Engineer: The site is a patch of greasy side chains, with charged residues and exposed backbone at its edges. How does a small helical binder cover the first while suiting the second? Our target is bacterial L-asparaginase/GlutRNAGln amidotransferase subunit D, possibly just one domain of it.

Target sequence: MHRVHLITTGGTIEKRYVEQDGSMENTVPQIRRCLSMLRLPDTAITVEELMNIDSLVMTNDHRKLIAERVLAQATEGTPVLVTHGTDTVVETGKVVAETLAQHSAAATVPVVFTGAMTPFGIEGSDALQNLTEALLATRMLPGGVYLAFHGQVFPIANVRKDRENSRFLRID

Starting binder, a 73-residue minibinder: SKRAEEIRELAIEAFLILMKALGDGVITKDQIKEVERLIKELRKKAGNNEQVRSAVDNQEDFFKQLMANLPIQ

Predicted complex (target, then binder):
Amino acid sequence: MHRVHLITTGGTIEKRYVEQDGSMENTVPQIRRCLSMLRLPDTAITVEELMNIDSLVMTNDHRKLIAERVLAQATEGTPVLVTHGTDTVVETGKVVAETLAQHSAAATVPVVFTGAMTPFGIEGSDALQNLTEALLATRMLPGGVYLAFHGQVFPIANVRKDRENSRFLRID
Amino acid sequence: SKRAEEIRELAIEAFLILMKALGDGVITKDQIKEVERLIKELRKKAGNNEQVRSAVDNQEDFFKQLMANLPIQ
Repeated sequence: MHRVHLITTGGTIEKRYVEQDGSMENTVPQIRRCLSMLRLPDTAITVEELMNIDSLVMTNDHRKLIAERVLAQATEGTPVLVTHGTDTVVETGKVVAETLAQHSAAATVPVVFTGAMTPFGIEGSDALQNLTEALLATRMLPGGVYLAFHGQVFPIANVRKDRENSRFLRID
Repeated sequence: SKRAEEIRELAIEAFLILMKALGDGVITKDQIKEVERLIKELRKKAGNNEQVRSAVDNQEDFFKQLMANLPIQ
């Protein structure tokens, strides 16, 4: 049985497009709907709905709270998946990495961040793809903090967002 | 540590090959050989550290199970 703890923090991956008025809503837990569409008989997922905040207005205190909750699970040996808005996910991932580096018990589990560019429920949405790839990465990667996005995986120290082309790029 | 970074990079490389193969629905003999090479390097980098060796062994077992479930092209 593979165990994963999912922490949700907001962003497009958690939004649902409402066709009747063209709006995006955060009032329905979309991550649980996405999870219900997956066939994962050997995976036990626990969900912690920690916050629902636009990553552009996220404060350092928000990022430290995320790191505290990640650390709690990582020290128990549980891989962690974090859903996050893409604009500042790298900033949060670095705070998490700094926090875990101070605690050797947490060094053995992967922590995987992901998000989405297009909400669930729109044709061509990347939400389910990114979630599925990130879940697989928590099973296959060694201890460390990573971003999984659009068929790619980056160590968090080696990635930046390319806003002009809506993608992430490796940096060294 | 530099050793830990090298282990993570090798693991990412193997993971990306398998993700591409899963997306294609088939795996090539060249992909199998490259993943096996990467696993061998991971084991070598693990050295005598028991926790790291155990993690590499678990990753290797999972990689082999995935490769066994894909049709070979």

Analyst: All structures and outcomes here are predicted from modelled interfaces, not measured. The binder meets the site with its first and third helices. Residues we mention above 100 are the target's, and lower numbers are the binder's. Each round is compared with the parent, the best design so far.

Engineer: In the first helix, Ala11 rests against the target's Pro142. Does A11L weaken or strengthen binding?

Analyst: It is predicted to weaken it. The variant has no reliable docking position, perhaps because leucine needs more room than this loop leaves.

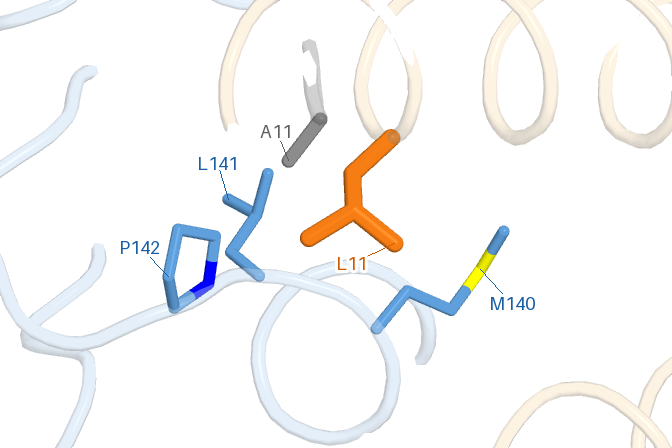
A11L near target Met140, Leu141 and Pro142, with the old side chain gray, the new one orange and target residues blue. Only one of the repeated predictions is pictured each time, with dashes for its possible hydrogen bonds; a bond that most other predictions lack is treated as absent in the text.

Engineer: Ile12 lies against the target's strand residues Tyr146, Val153 and Pro155. If we swap in I12F, does the binder hold on any differently?

Analyst: Yes, it is expected to lose hold. Its placement becomes uncertain. This surface may suit a compact, branched side chain better than a broad ring.

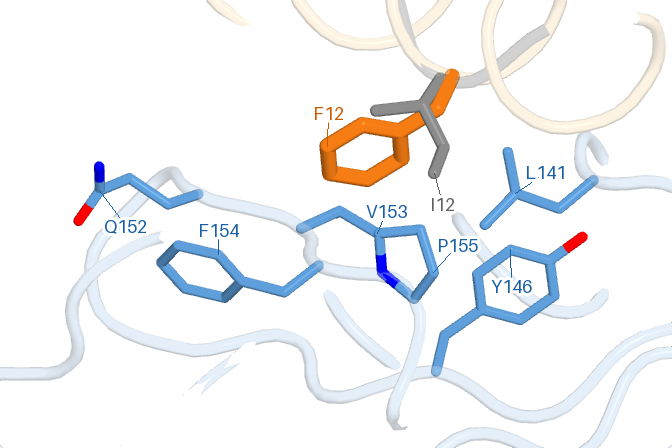
I12F laid onto the parent's pose, near target Tyr146, Val153 and Pro155.

Engineer: Leu22, further along that helix, only grazes the target's Leu136. Is L22K favourable or unfavourable?

Analyst: Unfavourable, by prediction. No dependable binding arrangement emerges, and so slight an original contact doesn't explain why.

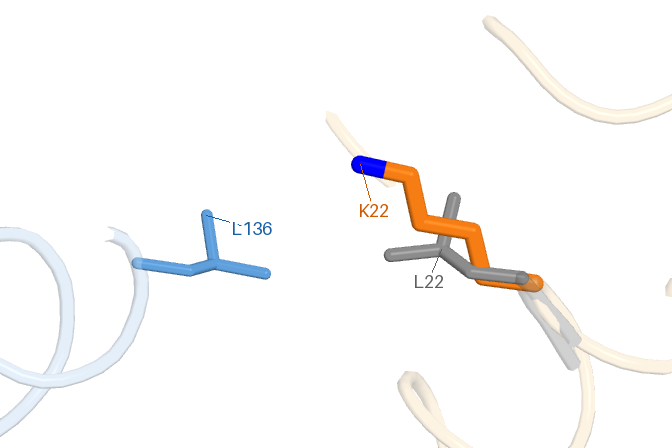
L22K laid onto the parent's pose, near target Leu136.

Engineer: Phe15 nestles among the target's Leu136, Ala137, Met140, Leu141 and Val153. Can I order F15W without worrying about losing binding?

Analyst: No, predicted binding drops. The complex is no longer modelled with confidence, plausibly because the larger indole overfills this hollow.

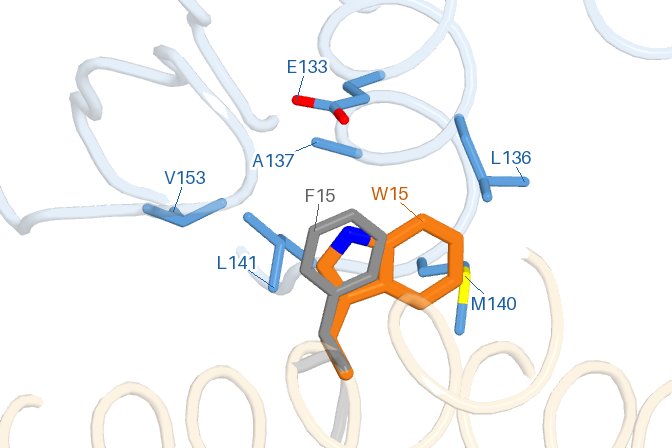
F15W laid onto the parent's pose, near target Leu136, Ala137, Met140, Leu141 and Val153.

Engineer: Ile7 just brushes the target's Pro142. Classify I7S as affinity-enhancing, affinity-reducing or neutral.

Analyst: Neutral, as computed. Serine brushes Pro142 too, while Phe15 loses touch with Leu141. Such a glancing contact probably contributes little here. The starting design remains the parent.

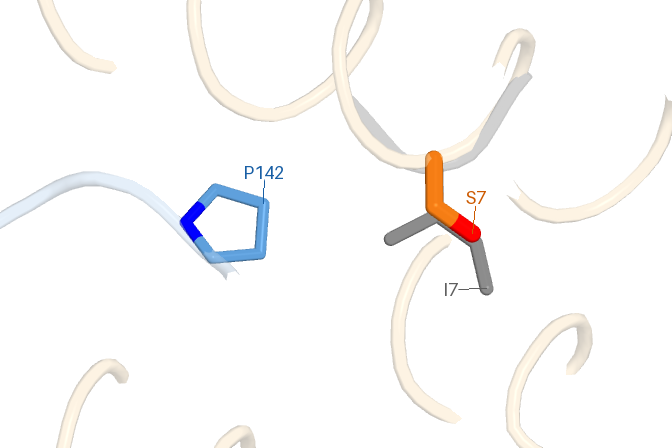
I7S beside target Pro142.

Engineer: Leu16, in the first helix, leans on the target's Gln152. How does L16E compare with the parent?

Analyst: It probably outperforms it. Glu16 keeps the Gln152 contact and adds a hydrogen bond to the backbone of Val153. A carboxylate can accept a bond from an exposed backbone NH, which leucine cannot, and that likely helps. Nearby, Phe15 trades Leu141 for Glu133, and the binder's Met19 reaches Leu136. L16E is carried forward.

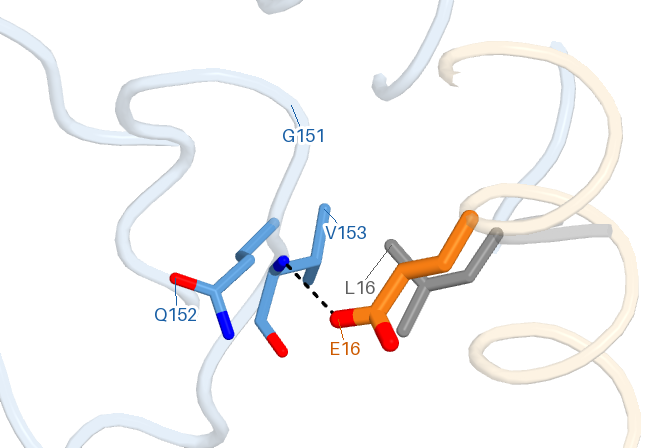
L16E near target Gly151, Gln152 and Val153.

Engineer: Back to Ala11, still against the target's Pro142. Does A11S weaken or strengthen binding?

Analyst: It strengthens predicted binding by a large margin. Serine sits against the same proline with no new hydrogen bond evident, so the contacts don't explain the gain. Taken with the leucine result, it suggests this position needs to stay small. A11S joins L16E in the parent.

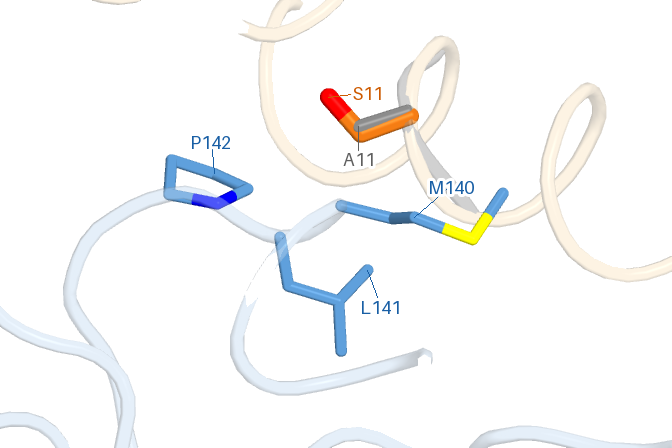
A11S near target Met140, Leu141 and Pro142.

Engineer: In this parent, Ile12 touches the target's Val153 and Pro155. With I12M, does the binder hold on any differently?

Analyst: Yes, its predicted hold is far weaker, and it has no trustworthy placement. Methionine and phenylalanine are both hydrophobic, so greasiness alone seems insufficient. Isoleucine's short, branched shape probably matters.

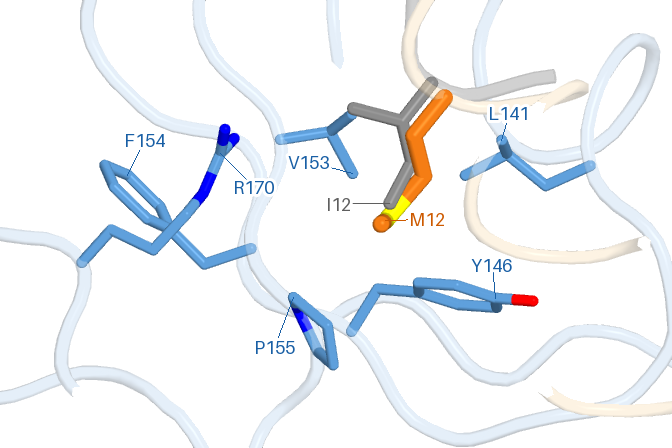
I12M near target Tyr146, Val153 and Pro155.

Engineer: Phe15 now contacts the target's Glu133, Leu136, Ala137, Met140 and Val153. State whether F15Y is favourable or unfavourable.

Analyst: Strongly unfavourable in the prediction. Tyr15 hydrogen-bonds to the backbone of Glu133 and keeps Ala137, Met140 and Val153, but loses Leu136. As with tryptophan, the hollow may not accommodate anything larger or more polar than phenylalanine. A new hydrogen bond need not repay the cost of burying a hydroxyl.

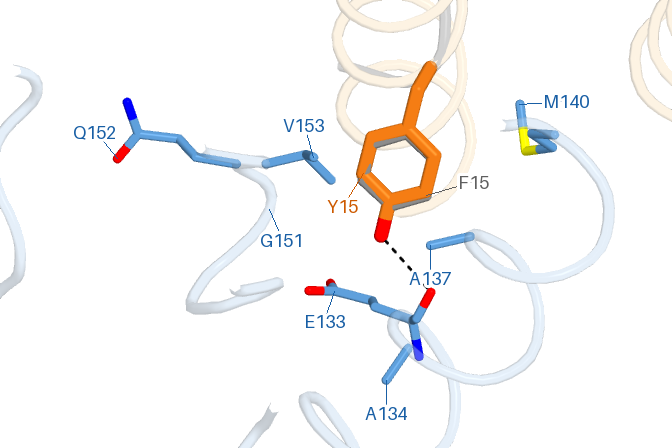
F15Y near target Glu133, Ala137, Met140 and Val153.

Engineer: Ile7 now sits against the target's Pro142. Can I order I7V without losing binding?

Analyst: No, binding is expected to drop. Valine still meets Pro142, so the contacts offer no clear reason. Serine was tolerated here, though in an earlier parent with a lighter contact, so size alone is no explanation. Ile7 stays.

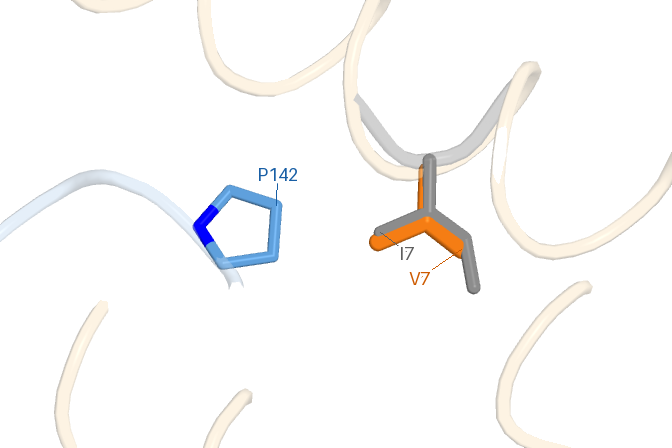
I7V beside target Pro142.

Engineer: Leu22 skims the target's Leu136, and Phe62, in the third helix, covers Leu136, Arg139 and Met140. How would you classify L22R/F62Q?

Analyst: Affinity-enhancing, as modelled. Arg22 forms a salt bridge with Glu133. Gln62 hydrogen-bonds to Arg139 and still lies against it and Met140. Elsewhere, Glu16 gains a salt bridge to Arg170, Phe15 trades Glu133 back for Leu141, and the binder's Leu18 leaves Met140.

Both replacements plausibly suit the charged rim, but neither can take the credit alone. Lysine at 22 fared worse in the starting design, so positive charge there is no guarantee. Both enter the parent.

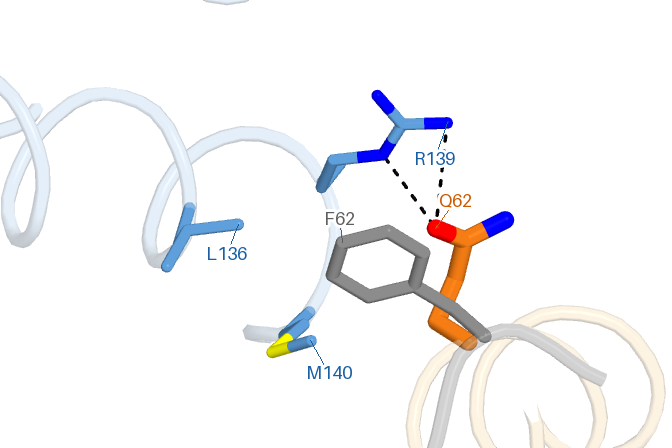
F62Q near target Leu136, Arg139 and Met140.

Engineer: Gln59, in the third helix, now hydrogen-bonds to the backbone of the target's Met140. Evaluate Q59S against the parent.

Analyst: It probably matches it. Serine makes the same backbone bond, suggesting that either polar side chain can serve. Arg22 also reaches Leu136, the binder's Gln51 touches Thr108, and its Asn58 bonds to the backbone of Arg139, all without a net predicted gain. The parent keeps Gln59.

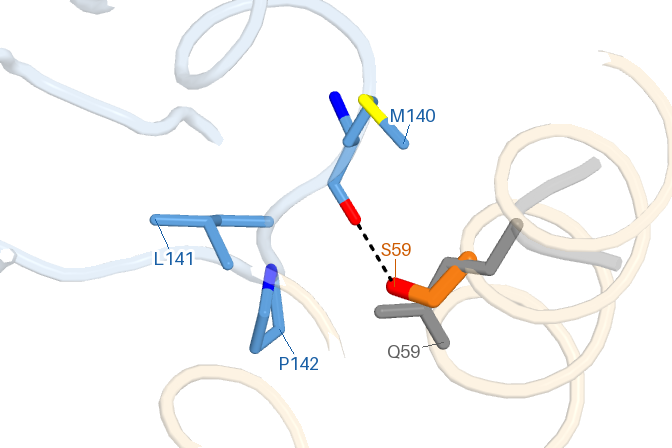
Q59S near target Met140, Leu141 and Pro142.

Engineer: Asp30, in the second helix, has no lasting contact with the target. Does D30A weaken or strengthen binding?

Analyst: Neither; predicted binding is steady. Alanine also stays clear of the target. The salt bridge from Glu16 to Arg170 disappears, which hints that it is dispensable. The parent is unchanged.

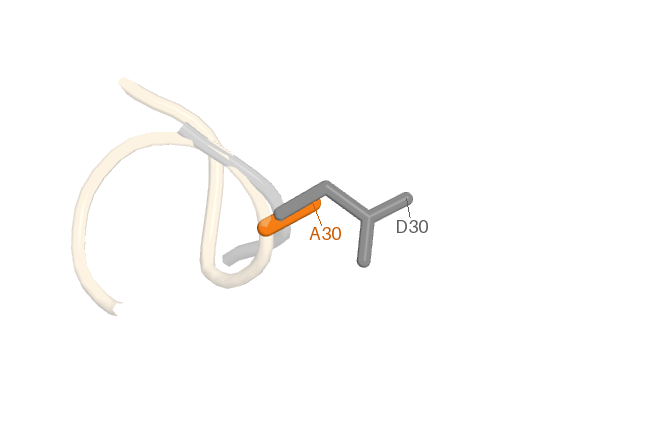
D30A, with no target residue close enough to draw.

Engineer: Phe63, in the third helix, rests on the target's Met140. Does swapping in F63Y change the binder's hold?

Analyst: Not really; it is computed to be about the same. Tyrosine keeps that contact and adds a hydrogen bond to Met140's backbone. There seems to be room for a hydroxyl here, unlike at 15, but the bond may only replace one to water. Phe63 stays.

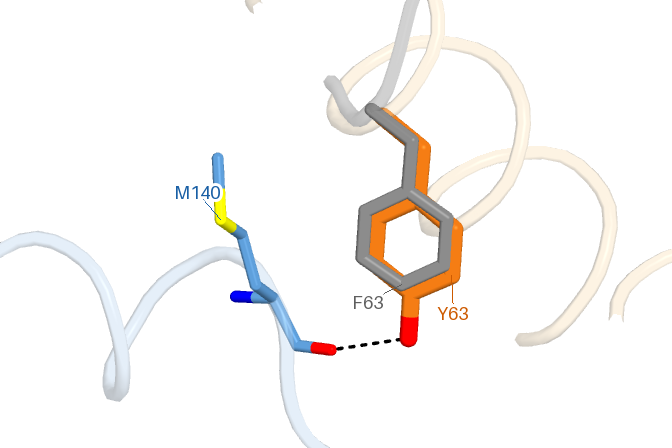
F63Y beside target Met140.

Engineer: Ser54, in the third helix, makes no regular target contact, while Gln62 bonds to the target's Arg139 and lies against it and Met140. Is S54K/Q62F favourable or unfavourable?

Analyst: The prediction is unfavourable. Lys54 doesn't engage the target. Phe62 covers Leu136, Arg139 and Met140 again, but cannot make the hydrogen bond. Leu18 regains Met140 and Phe15 trades Leu141 for Glu133, while Ser11 loses Pro142 and Ile12 loses Tyr146. This fits glutamine being useful at 62, though an effect of Lys54 can't be excluded. Neither replacement is kept.

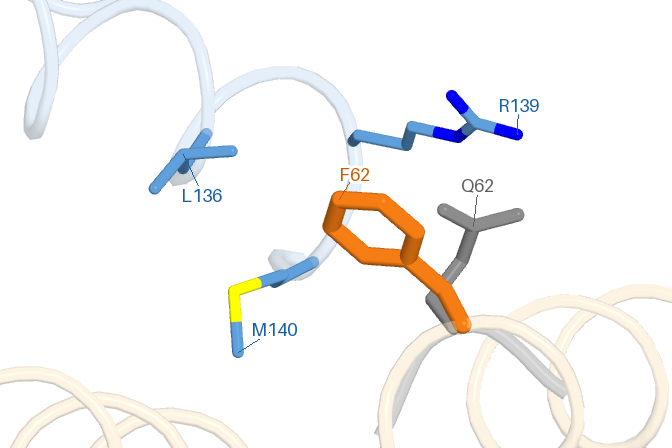
Q62F near target Leu136, Arg139 and Met140.

Engineer: Val56, also in the third helix, has no persistent target contact. Can I order V56I without losing binding?

Analyst: Yes, predicted binding holds steady. Isoleucine likewise stays off the interface, so its extra carbon presumably has little to offer. The Glu16 bridge to Arg170 again drops out, and the parent keeps Val56.

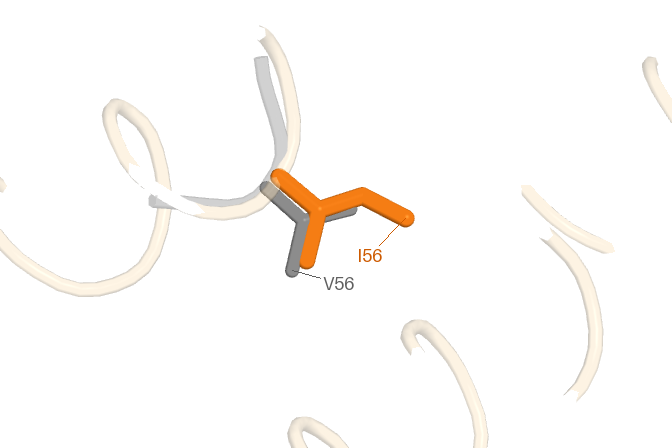
V56I, with no target residue close enough to draw.

Engineer: Glu50, in the same helix, has no stable contact with the target either. How would you classify E50K?

Analyst: Neutral for predicted affinity. Lysine finds no target partner, so reversing the charge here seems to matter little. The Glu16 bridge to Arg170 is lost once more without evident cost. The parent stands.

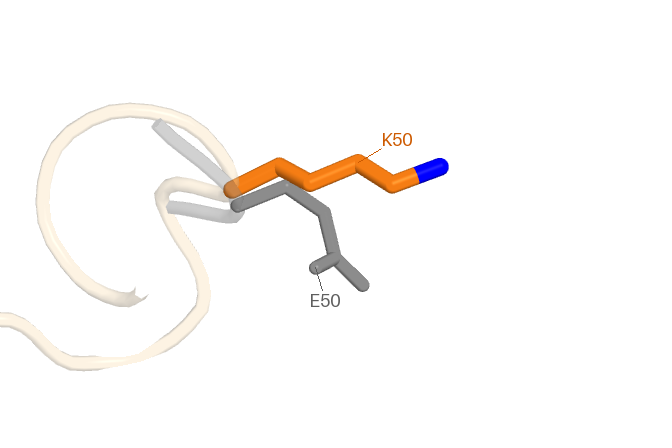
E50K, with no target residue close enough to draw.

Engineer: Which design comes out best overall?

Analyst: The one carrying A11S/L16E/L22R/F62Q. Its predicted binding is far better than the starting design's, and its interface is modelled with confidence.

Final sequence: SKRAEEIRELSIEAFEILMKARGDGVITKDQIKEVERLIKELRKKAGNNEQVRSAVDNQEDQFKQLMANLPIQ

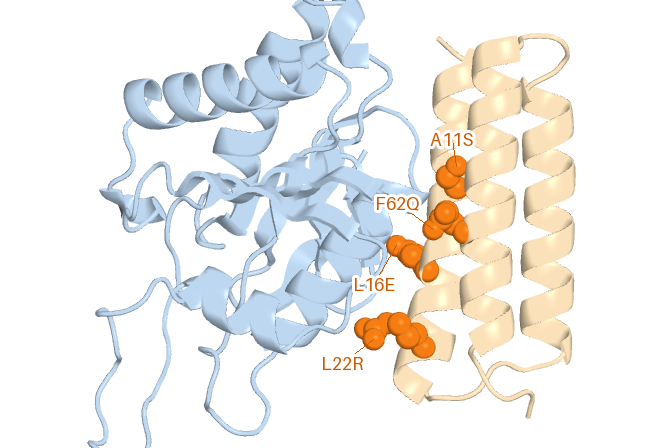
The whole final complex, with the target pale blue, the binder pale orange and the side chains that differ from the start as orange spheres.

Engineer: So what does this target want from a binder?

Analyst: The predictions favor a closely fitted hydrophobic centre. Phe15 fills the hollow formed by the target's Leu136, Ala137, Met140, Leu141 and Val153, and Ile12 fits against Tyr146, Val153 and Pro155. Facing Pro142, they favor a small side chain at 11, serine above all, and retaining Ile7. The binder's Met19, Phe63 and Leu66 extend the cover over Leu136 and Met140, though of these only 63 is varied, and it tolerates tyrosine.

Around that centre, they favor polar partners: Glu16 for the backbone of Val153, and Arg22 with Gln62, supported as a pair, for Glu133 and Arg139. Glutamine or serine at 59 can bond to the backbone of Met140. The bridge to Arg170 looks optional, and the single replacements away from the interface gain nothing.

The predictions argue against bulk at 11, phenylalanine or methionine at 12, larger rings at 15, valine at 7 and lysine alone at 22. They also caution against trusting an added hydrogen bond, especially one that disturbs the fit of the hydrophobic centre.